A glutamate on a β-strand, immediately beside a tryptophan, marked the site addressed by this nanobody (VHH) on the hydroxymyristoyl-ACP dehydratase of an unclassified Brevundimonas. All structures and binding outcomes described here were computed, with no experimental measurement behind them.

Target sequence: MKPALSVPLDHPALPGHFPGNPLVPGVMILDLLADDWRELSPDRPLRGIRKAKFQRMLAPGEKLSVEWAEIRDDKVSFRAFVGDEILATGQFALA

Starting nanobody: QVQLQESGGGLVQAGGSLRLSCAVSGSFIIPRYMGWYRQAPGKQREFVASILYSGTTDYRDSVKGRFTISRDNAKNTVYLQMNSLKPEDTAVYYCNAGTPSYSDDRRDYHYWGQGTQVTVSS

A model of the two together, with the target as the first chain:
Amino acid sequence: MKPALSVPLDHPALPGHFPGNPLVPGVMILDLLADDWRELSPDRPLRGIRKAKFQRMLAPGEKLSVEWAEIRDDKVSFRAFVGDEILATGQFALA
Amino acid sequence: QVQLQESGGGLVQAGGSLRLSCAVSGSFIIPRYMGWYRQAPGKQREFVASILYSGTTDYRDSVKGRFTISRDNAKNTVYLQMNSLKPEDTAVYYCNAGTPSYSDDRRDYHYWGQGTQVTVSS
């Protein structure tokens, strides 16, 4: 069973910018996804992000899941979800 | 539609070997784990072996050292090499592949094959 992907409520990057309604920045979402890929496929490291589209906001403590598509042309596509809702889609380049 | 197709079952004498294969088709989603379960008549389905996309394996104690699981990630295919087979290994063997969710049970997908019979005679 894969551990949950989330940003904790007390994450240092969150305090003070939206009291009572903090949001996880898109770059932190991409970092969570990159960490998941590194655990899944350590032999194929990421080289960079090619594209990302964010379709909803992520609150701290909300858990996400990710589907990785099969590798094609040294790229890997993802779909990230909160429950049944699409959170983000995109593609990383592989090394 | 996701489909799992097992092959390689059959009848073999005790001490013999079989290799099972299972291919996942109908989806281009990377399965985080693949594995094998088995069920003998009148018994509950039991875990045999699993392998993560990274190559990490796990085995039921009674098959450790005799069975080897492997996967070909490019083909989304998992293999079970079964050596030193015993009559107790007789069962229907089921392929399993999963994309577990960590946020919602509704995204915790597990897929099963139809099974392949393995019969080990004395």

Residues were numbered sequentially along each chain, without an antibody numbering scheme. Each candidate was made from, and compared with, the best design so far, termed the template. All mutations were in the binder.

## Candidate 1

Mutating serine 54 to tyrosine, arginine 106 to asparagine and arginine 107 to threonine made for a far worse predicted binder. In CDR2, Ser54 had formed a backbone hydrogen bond with target Leu40 and rested against Pro42. In CDR3, Arg106 had paired with target Asp84, and Arg107 with target Glu67 while touching Phe81. The candidate could not be placed reliably. Crowding, lost salt bridges or both may have been responsible, and the template was retained.

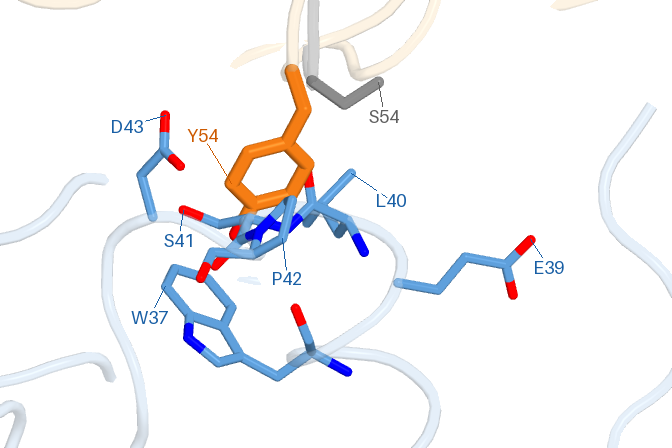
Serine 54 to tyrosine, overlaid on the template pose, with the old side chain gray, the new one orange and target residues, including Leu40 and Pro42, blue. Throughout, dashed lines are the polar contacts of just the one model drawn; a bond that most other predictions lack is treated as absent in the text.

## Candidate 2

With leucine 52 mutated to alanine, the binder was improved in predicted binding. Neither residue at this CDR2 position touched the target consistently, so the contacts did not explain the gain. This candidate became the template.

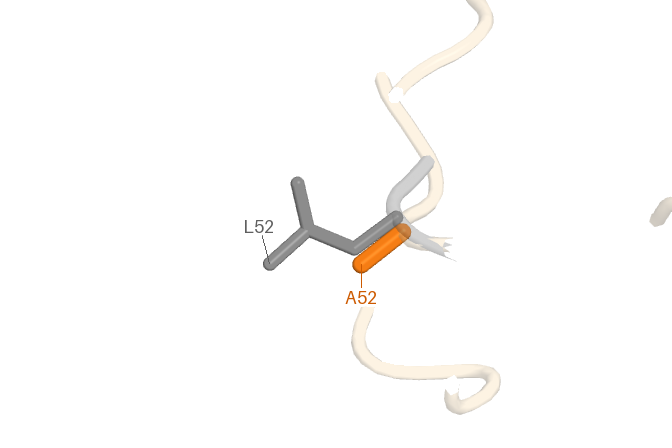
Leucine 52 to alanine, with no target residue near enough to be drawn.

## Candidate 3

Mutating arginine 32 to tyrosine and serine 103 to tyrosine yielded a much looser binder in the model. Arg32, in CDR1, had formed a salt bridge with target Asp36, lain against Leu40 and hydrogen-bonded to the Val66 backbone. Ser103, in CDR3, had only grazed target Lys63 and Gly83. No dependable complex emerged. Loss of the arginine seemed the likelier cause, although the mutations were not separated here.

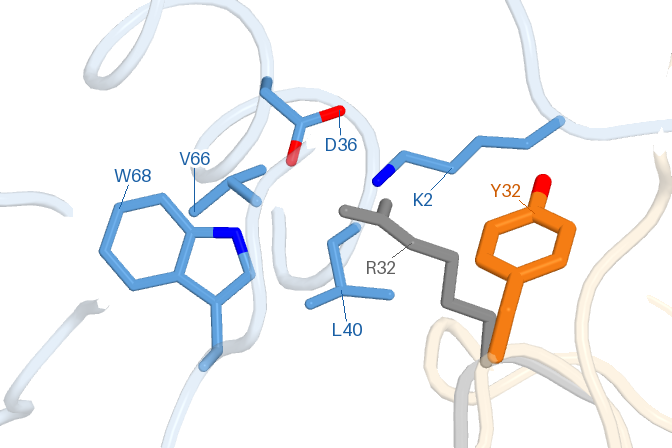
Arginine 32 to tyrosine, overlaid on the template pose near target Asp36, Leu40 and Val66.

## Candidate 4

The computed affinity of the isoleucine 29 to serine variant was far lower than the template's. Ile29, in CDR1, had packed against target Glu67, whereas the serine variant had no well-defined binding mode. Glutamate offers nonpolar methylene groups behind its charged tip, and a small polar side chain probably covered them poorly.

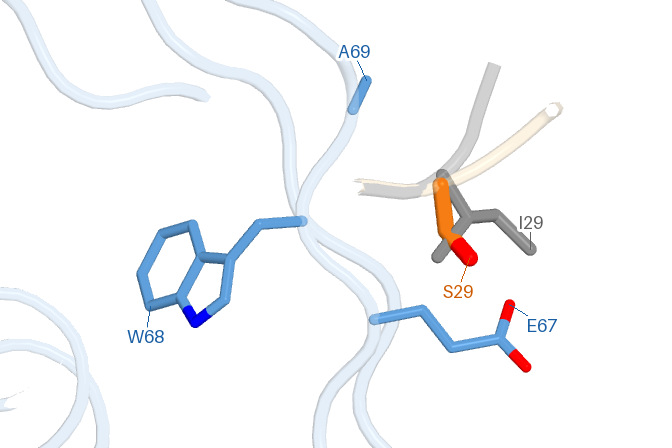
Isoleucine 29 to serine beside target Glu67, Trp68 and Ala69.

## Candidate 5

Mutating arginine 32 to tryptophan made for a far worse predicted binder. The arginine's contacts with target Asp36, Leu40 and Val66 gave way to an uncertain pose. This single mutation suggested that aromatic bulk could not replace a flexible side chain able both to cover a leucine and to pair with a carboxylate.

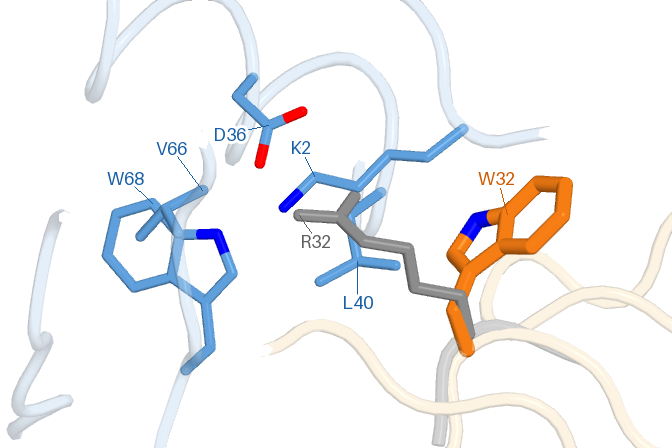
Arginine 32 to tryptophan, overlaid on the template pose near target Asp36, Leu40 and Trp68.

## Candidate 6

With phenylalanine 28 mutated to tryptophan, the binder was essentially unchanged in modelled binding. Both residues joined CDR1 to target Glu70 through a hydrogen bond between backbones, which plausibly made ring size unimportant. Binder Arg107 no longer lay near the like-charged target Arg79, without evident benefit. The template kept Phe28.

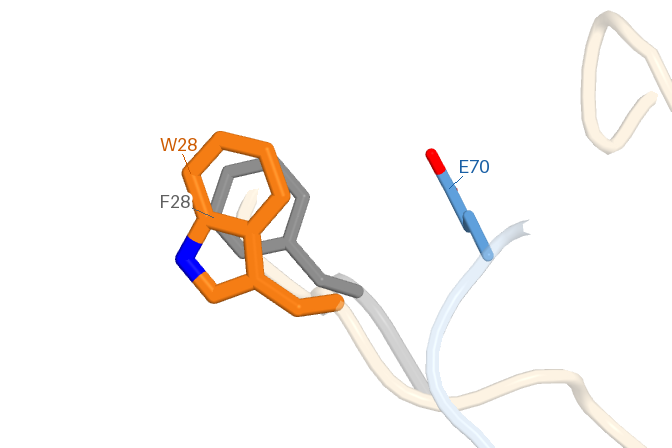
Phenylalanine 28 to tryptophan beside target Glu70.

## Candidate 7

Mutating serine 54 to methionine yielded a binder expected to be far looser. Ser54 had sat against target Pro42 and bonded to the Leu40 backbone, but the methionine variant found no reliable placement. Together with the earlier tyrosine, this suggested little room for a large side chain where CDR2 met the end of the target helix.

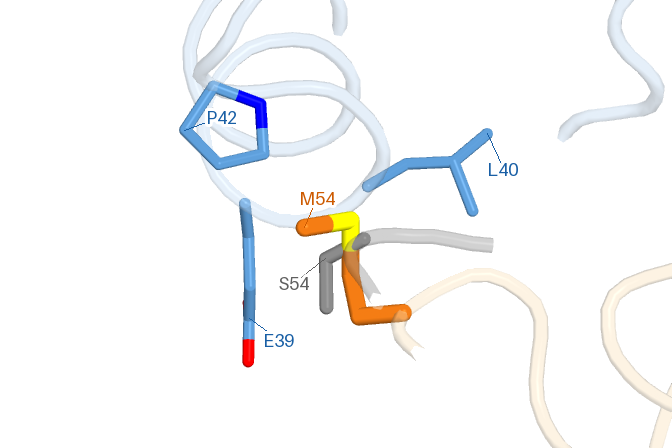
Serine 54 to methionine near target Glu39, Leu40 and Pro42.

## Candidate 8

For the variant combining tyrosine 53 to phenylalanine and tyrosine 102 to phenylalanine, predicted affinity was lower. In CDR2, Phe53 preserved the packing against target Leu40 and Ser41. In CDR3, Phe102 still touched target Ser65 but lost the tyrosine's contacts with Lys2, Pro3 and Ala4. Either missing hydroxyl could have mattered, and neither mutation was kept.

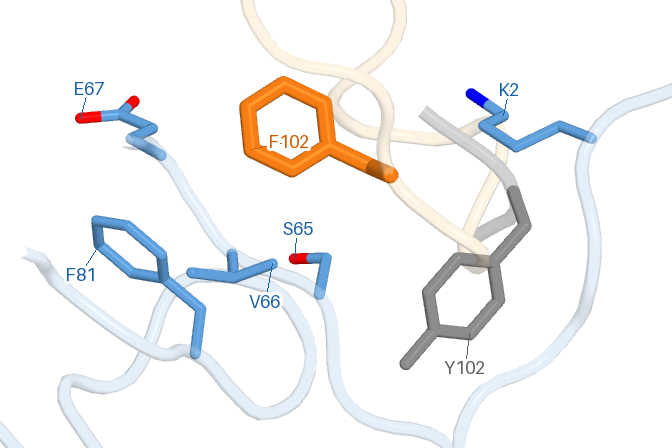
Tyrosine 102 to phenylalanine near target Lys2, Ser65 and Glu67, with the template overlaid on the new pose.

## Candidate 9

Mutating isoleucine 29 to valine, proline 100 to arginine and aspartate 108 to serine made for a better predicted binder. Val29 maintained the packing against target Glu67, and binder position 108 had no persistent contact before or after. Pro100, in CDR3, had touched target Met1. Arg100 instead formed a salt bridge with target Glu67, hydrogen-bonded to Ser65 and the Gly83 backbone, and lay across Ser65, Glu67 and Phe81.

The pose shifted, adding hydrogen bonds from binder Thr99 to target Glu67 and from binder Ser101 to the target Val66 backbone. Binder Arg32 lost its bond to that backbone, and binder Arg107 left target Glu67 and Arg79. Closer engagement of CDR3 with the strand probably contributed, although no mutation was isolated. All three entered the template.

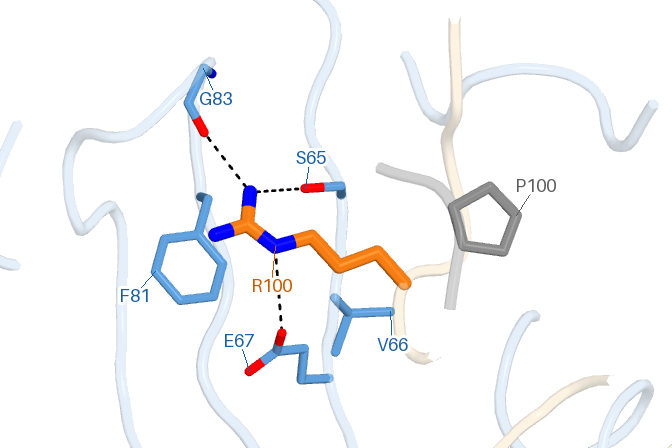
Proline 100 to arginine near target Ser65, Glu67, Phe81 and Gly83, with the earlier binder overlaid on the new pose.

## Candidate 10

With threonine 56 mutated to serine, the binder was about unchanged in computed binding. Neither side chain at this CDR2 position engaged the target steadily, so the methyl group appeared dispensable. The template kept Thr56.

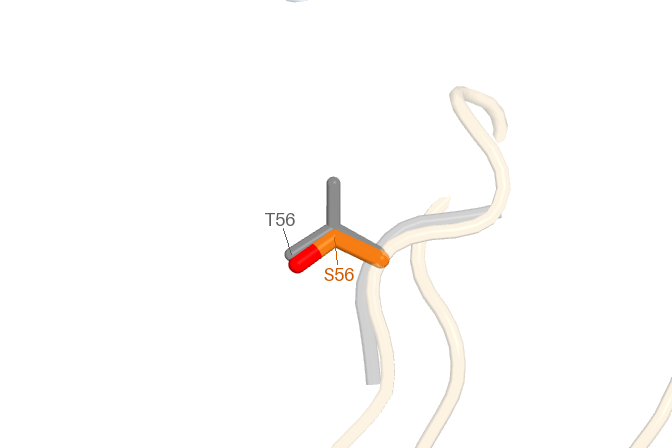
Threonine 56 to serine, with no target residue within drawing range.

## Candidate 11

Mutating glycine 98 to glutamate and tyrosine 109 to glycine, both in CDR3, yielded a tighter binder in the model. Position 98 made no lasting target contact in either form. Tyr109 had hydrogen-bonded to target Asp84, whereas Gly109 merely brushed target Glu67. Binder Ser108 took over the bond to Asp84, binder Phe28 gained packing against target Glu70, and binder Arg100 lost contact with target Ser65. A rearranged loop might have produced the gain, but these exchanges did not clearly explain it. Both mutations were carried forward.

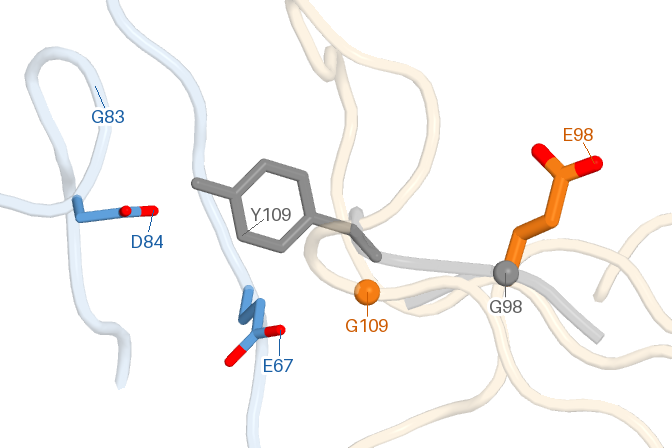
Tyrosine 109 to glycine and glycine 98 to glutamate, with target Glu67, Gly83 and Asp84.

## Candidate 12

For the variant combining tyrosine 53 to phenylalanine, arginine 100 to tyrosine and tyrosine 102 to leucine, expected affinity was far lower. Phe53 again retained its contacts with target Leu40 and Ser41. Tyr100 lay along target Ser65, Val66 and Glu67, without the arginine's salt bridge or its contacts with Phe81 and Gly83. Leu102 touched target Gly83 instead of Ala4 and Lys63.

As the pose moved, binder Phe28 lost its packing against target Glu70, binder Thr99 its bond to target Glu67, and binder Ser101 its backbone pairing with target Val66. Removing the charge at position 100 was one plausible contributor. The template was retained.

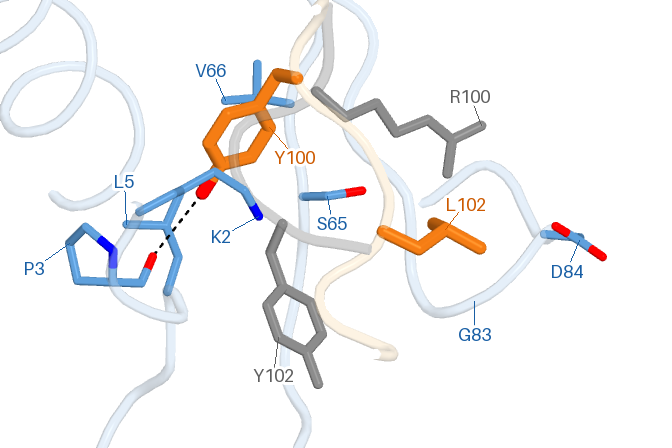
Arginine 100 to tyrosine and tyrosine 102 to leucine near target Ser65, Val66 and Gly83.

## Candidate 13

Mutating arginine 32 to leucine made for a far worse predicted binder. Arg32 had paired with target Asp36 and covered Leu40, despite lying near the positive charge of target Lys2. Leucine removed that possible repulsion, yet gave no trustworthy pose. As with tyrosine and tryptophan, the missing salt bridge was the likeliest explanation.

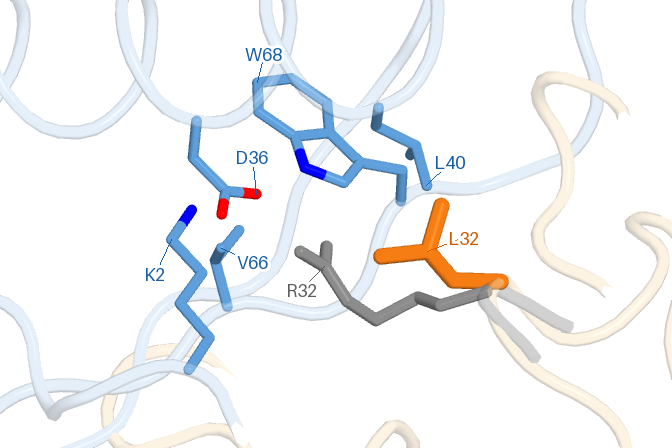
Arginine 32 to leucine, overlaid on the template pose near target Lys2, Asp36 and Leu40.

## Candidate 14

The modelled affinity of the valine 29 to isoleucine variant was about the same as the template's. Both residues packed against target Glu67. Set beside the serine result, this reversion suggested that either branched hydrophobic side chain sufficed and that valine had contributed little to the gain in candidate 9. Val29 was retained.

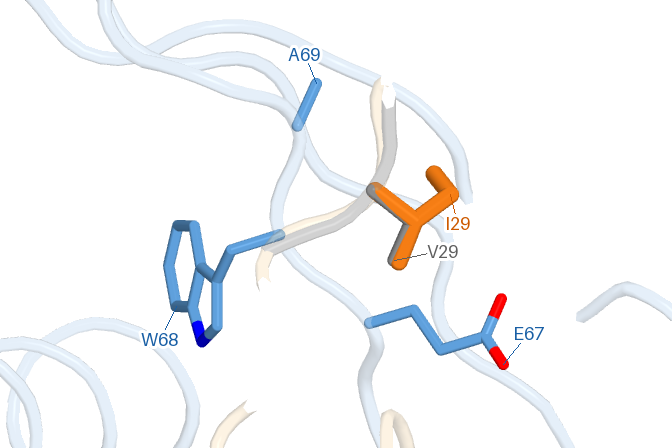
Valine 29 to isoleucine beside target Glu67, Trp68 and Ala69.

## Candidate 15

Mutating serine 54 to alanine, tyrosine 102 to glycine and histidine 110 to asparagine yielded a binder predicted to be roughly equivalent to the template. Ala54 still rested against target Pro42, consistent with a preference for small residues. Gly102 gave up the packing against target Ala4 and Lys63 and only skimmed Lys2, Pro3 and Ala4. In CDR3, position 110 remained without steady contact, while Arg100 regained packing against target Ser65. The ring at binder position 102 thus seemed dispensable, unless the other changes compensated. None was adopted.

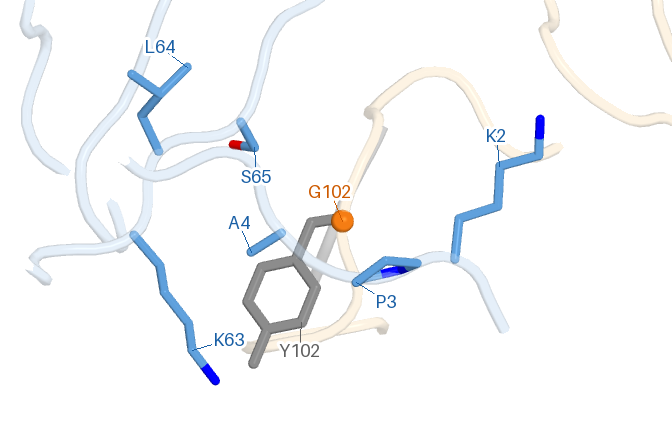
Tyrosine 102 to glycine near target Lys2, Pro3, Ala4 and Lys63.

## Candidate 16

The computed affinity of the arginine 100 to histidine variant was lower than the template's. His100 still packed against target Glu67 and Phe81, but replaced the Glu67 salt bridge with a hydrogen bond and no longer bonded to the Gly83 backbone. Binder Thr99 also lost its bond to target Glu67. The shorter, mostly neutral histidine probably lacked the reach and charge suited to this site, and it was not kept.

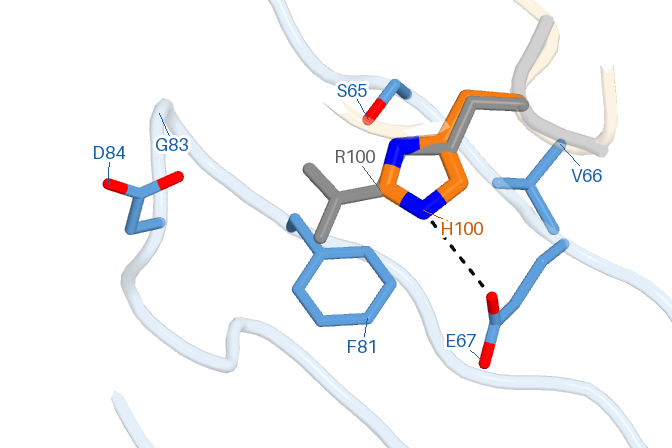
Arginine 100 to histidine near target Glu67, Phe81 and Gly83.

## Final design and target preferences

Candidate 11 was the best design overall. Its predicted binding was far better than that of the starting nanobody, with moderate confidence in the modelled interface. It carried isoleucine 29 to valine, leucine 52 to alanine, glycine 98 to glutamate, proline 100 to arginine, aspartate 108 to serine and tyrosine 109 to glycine.

Final nanobody: QVQLQESGGGLVQAGGSLRLSCAVSGSFVIPRYMGWYRQAPGKQREFVASIAYSGTTDYRDSVKGRFTISRDNAKNTVYLQMNSLKPEDTAVYYCNAETRSYSDDRRSGHYWGQGTQVTVSS

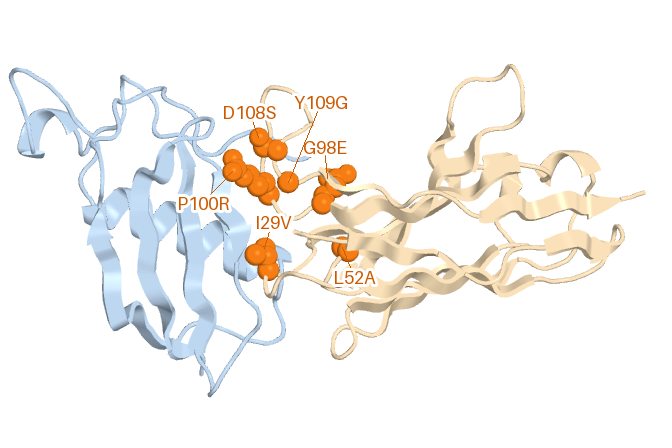
The final complex, with the target pale blue, the binder pale orange and side chains differing from the start shown as orange spheres.

The predictions favored binder arginines facing the target's acidic residues: Arg32 at target Asp36 and Leu40, and Arg100 at target Glu67 and Phe81. Backbone hydrogen bonds joined binder Phe28, Ile30 and Ser101 to target Glu70, Trp68 and Val66, respectively. Binder Ile30, never varied, also packed against target Trp37 and Trp68, while the binder's polar Asn76, Thr99 and Ser108 bonded to target Glu70, Glu67 and Asp84.

Elsewhere in the binder, the predictions favored valine or isoleucine at 29 and serine or alanine at 54, and accepted phenylalanine or tryptophan at 28. Tyrosine was the safer choice at 53, since both candidates with phenylalanine there fared worse, although each carried other mutations. The predictions argued against replacing Arg32 or Arg100 with uncharged residues, placing a small polar residue at 29, or adding bulk at 54.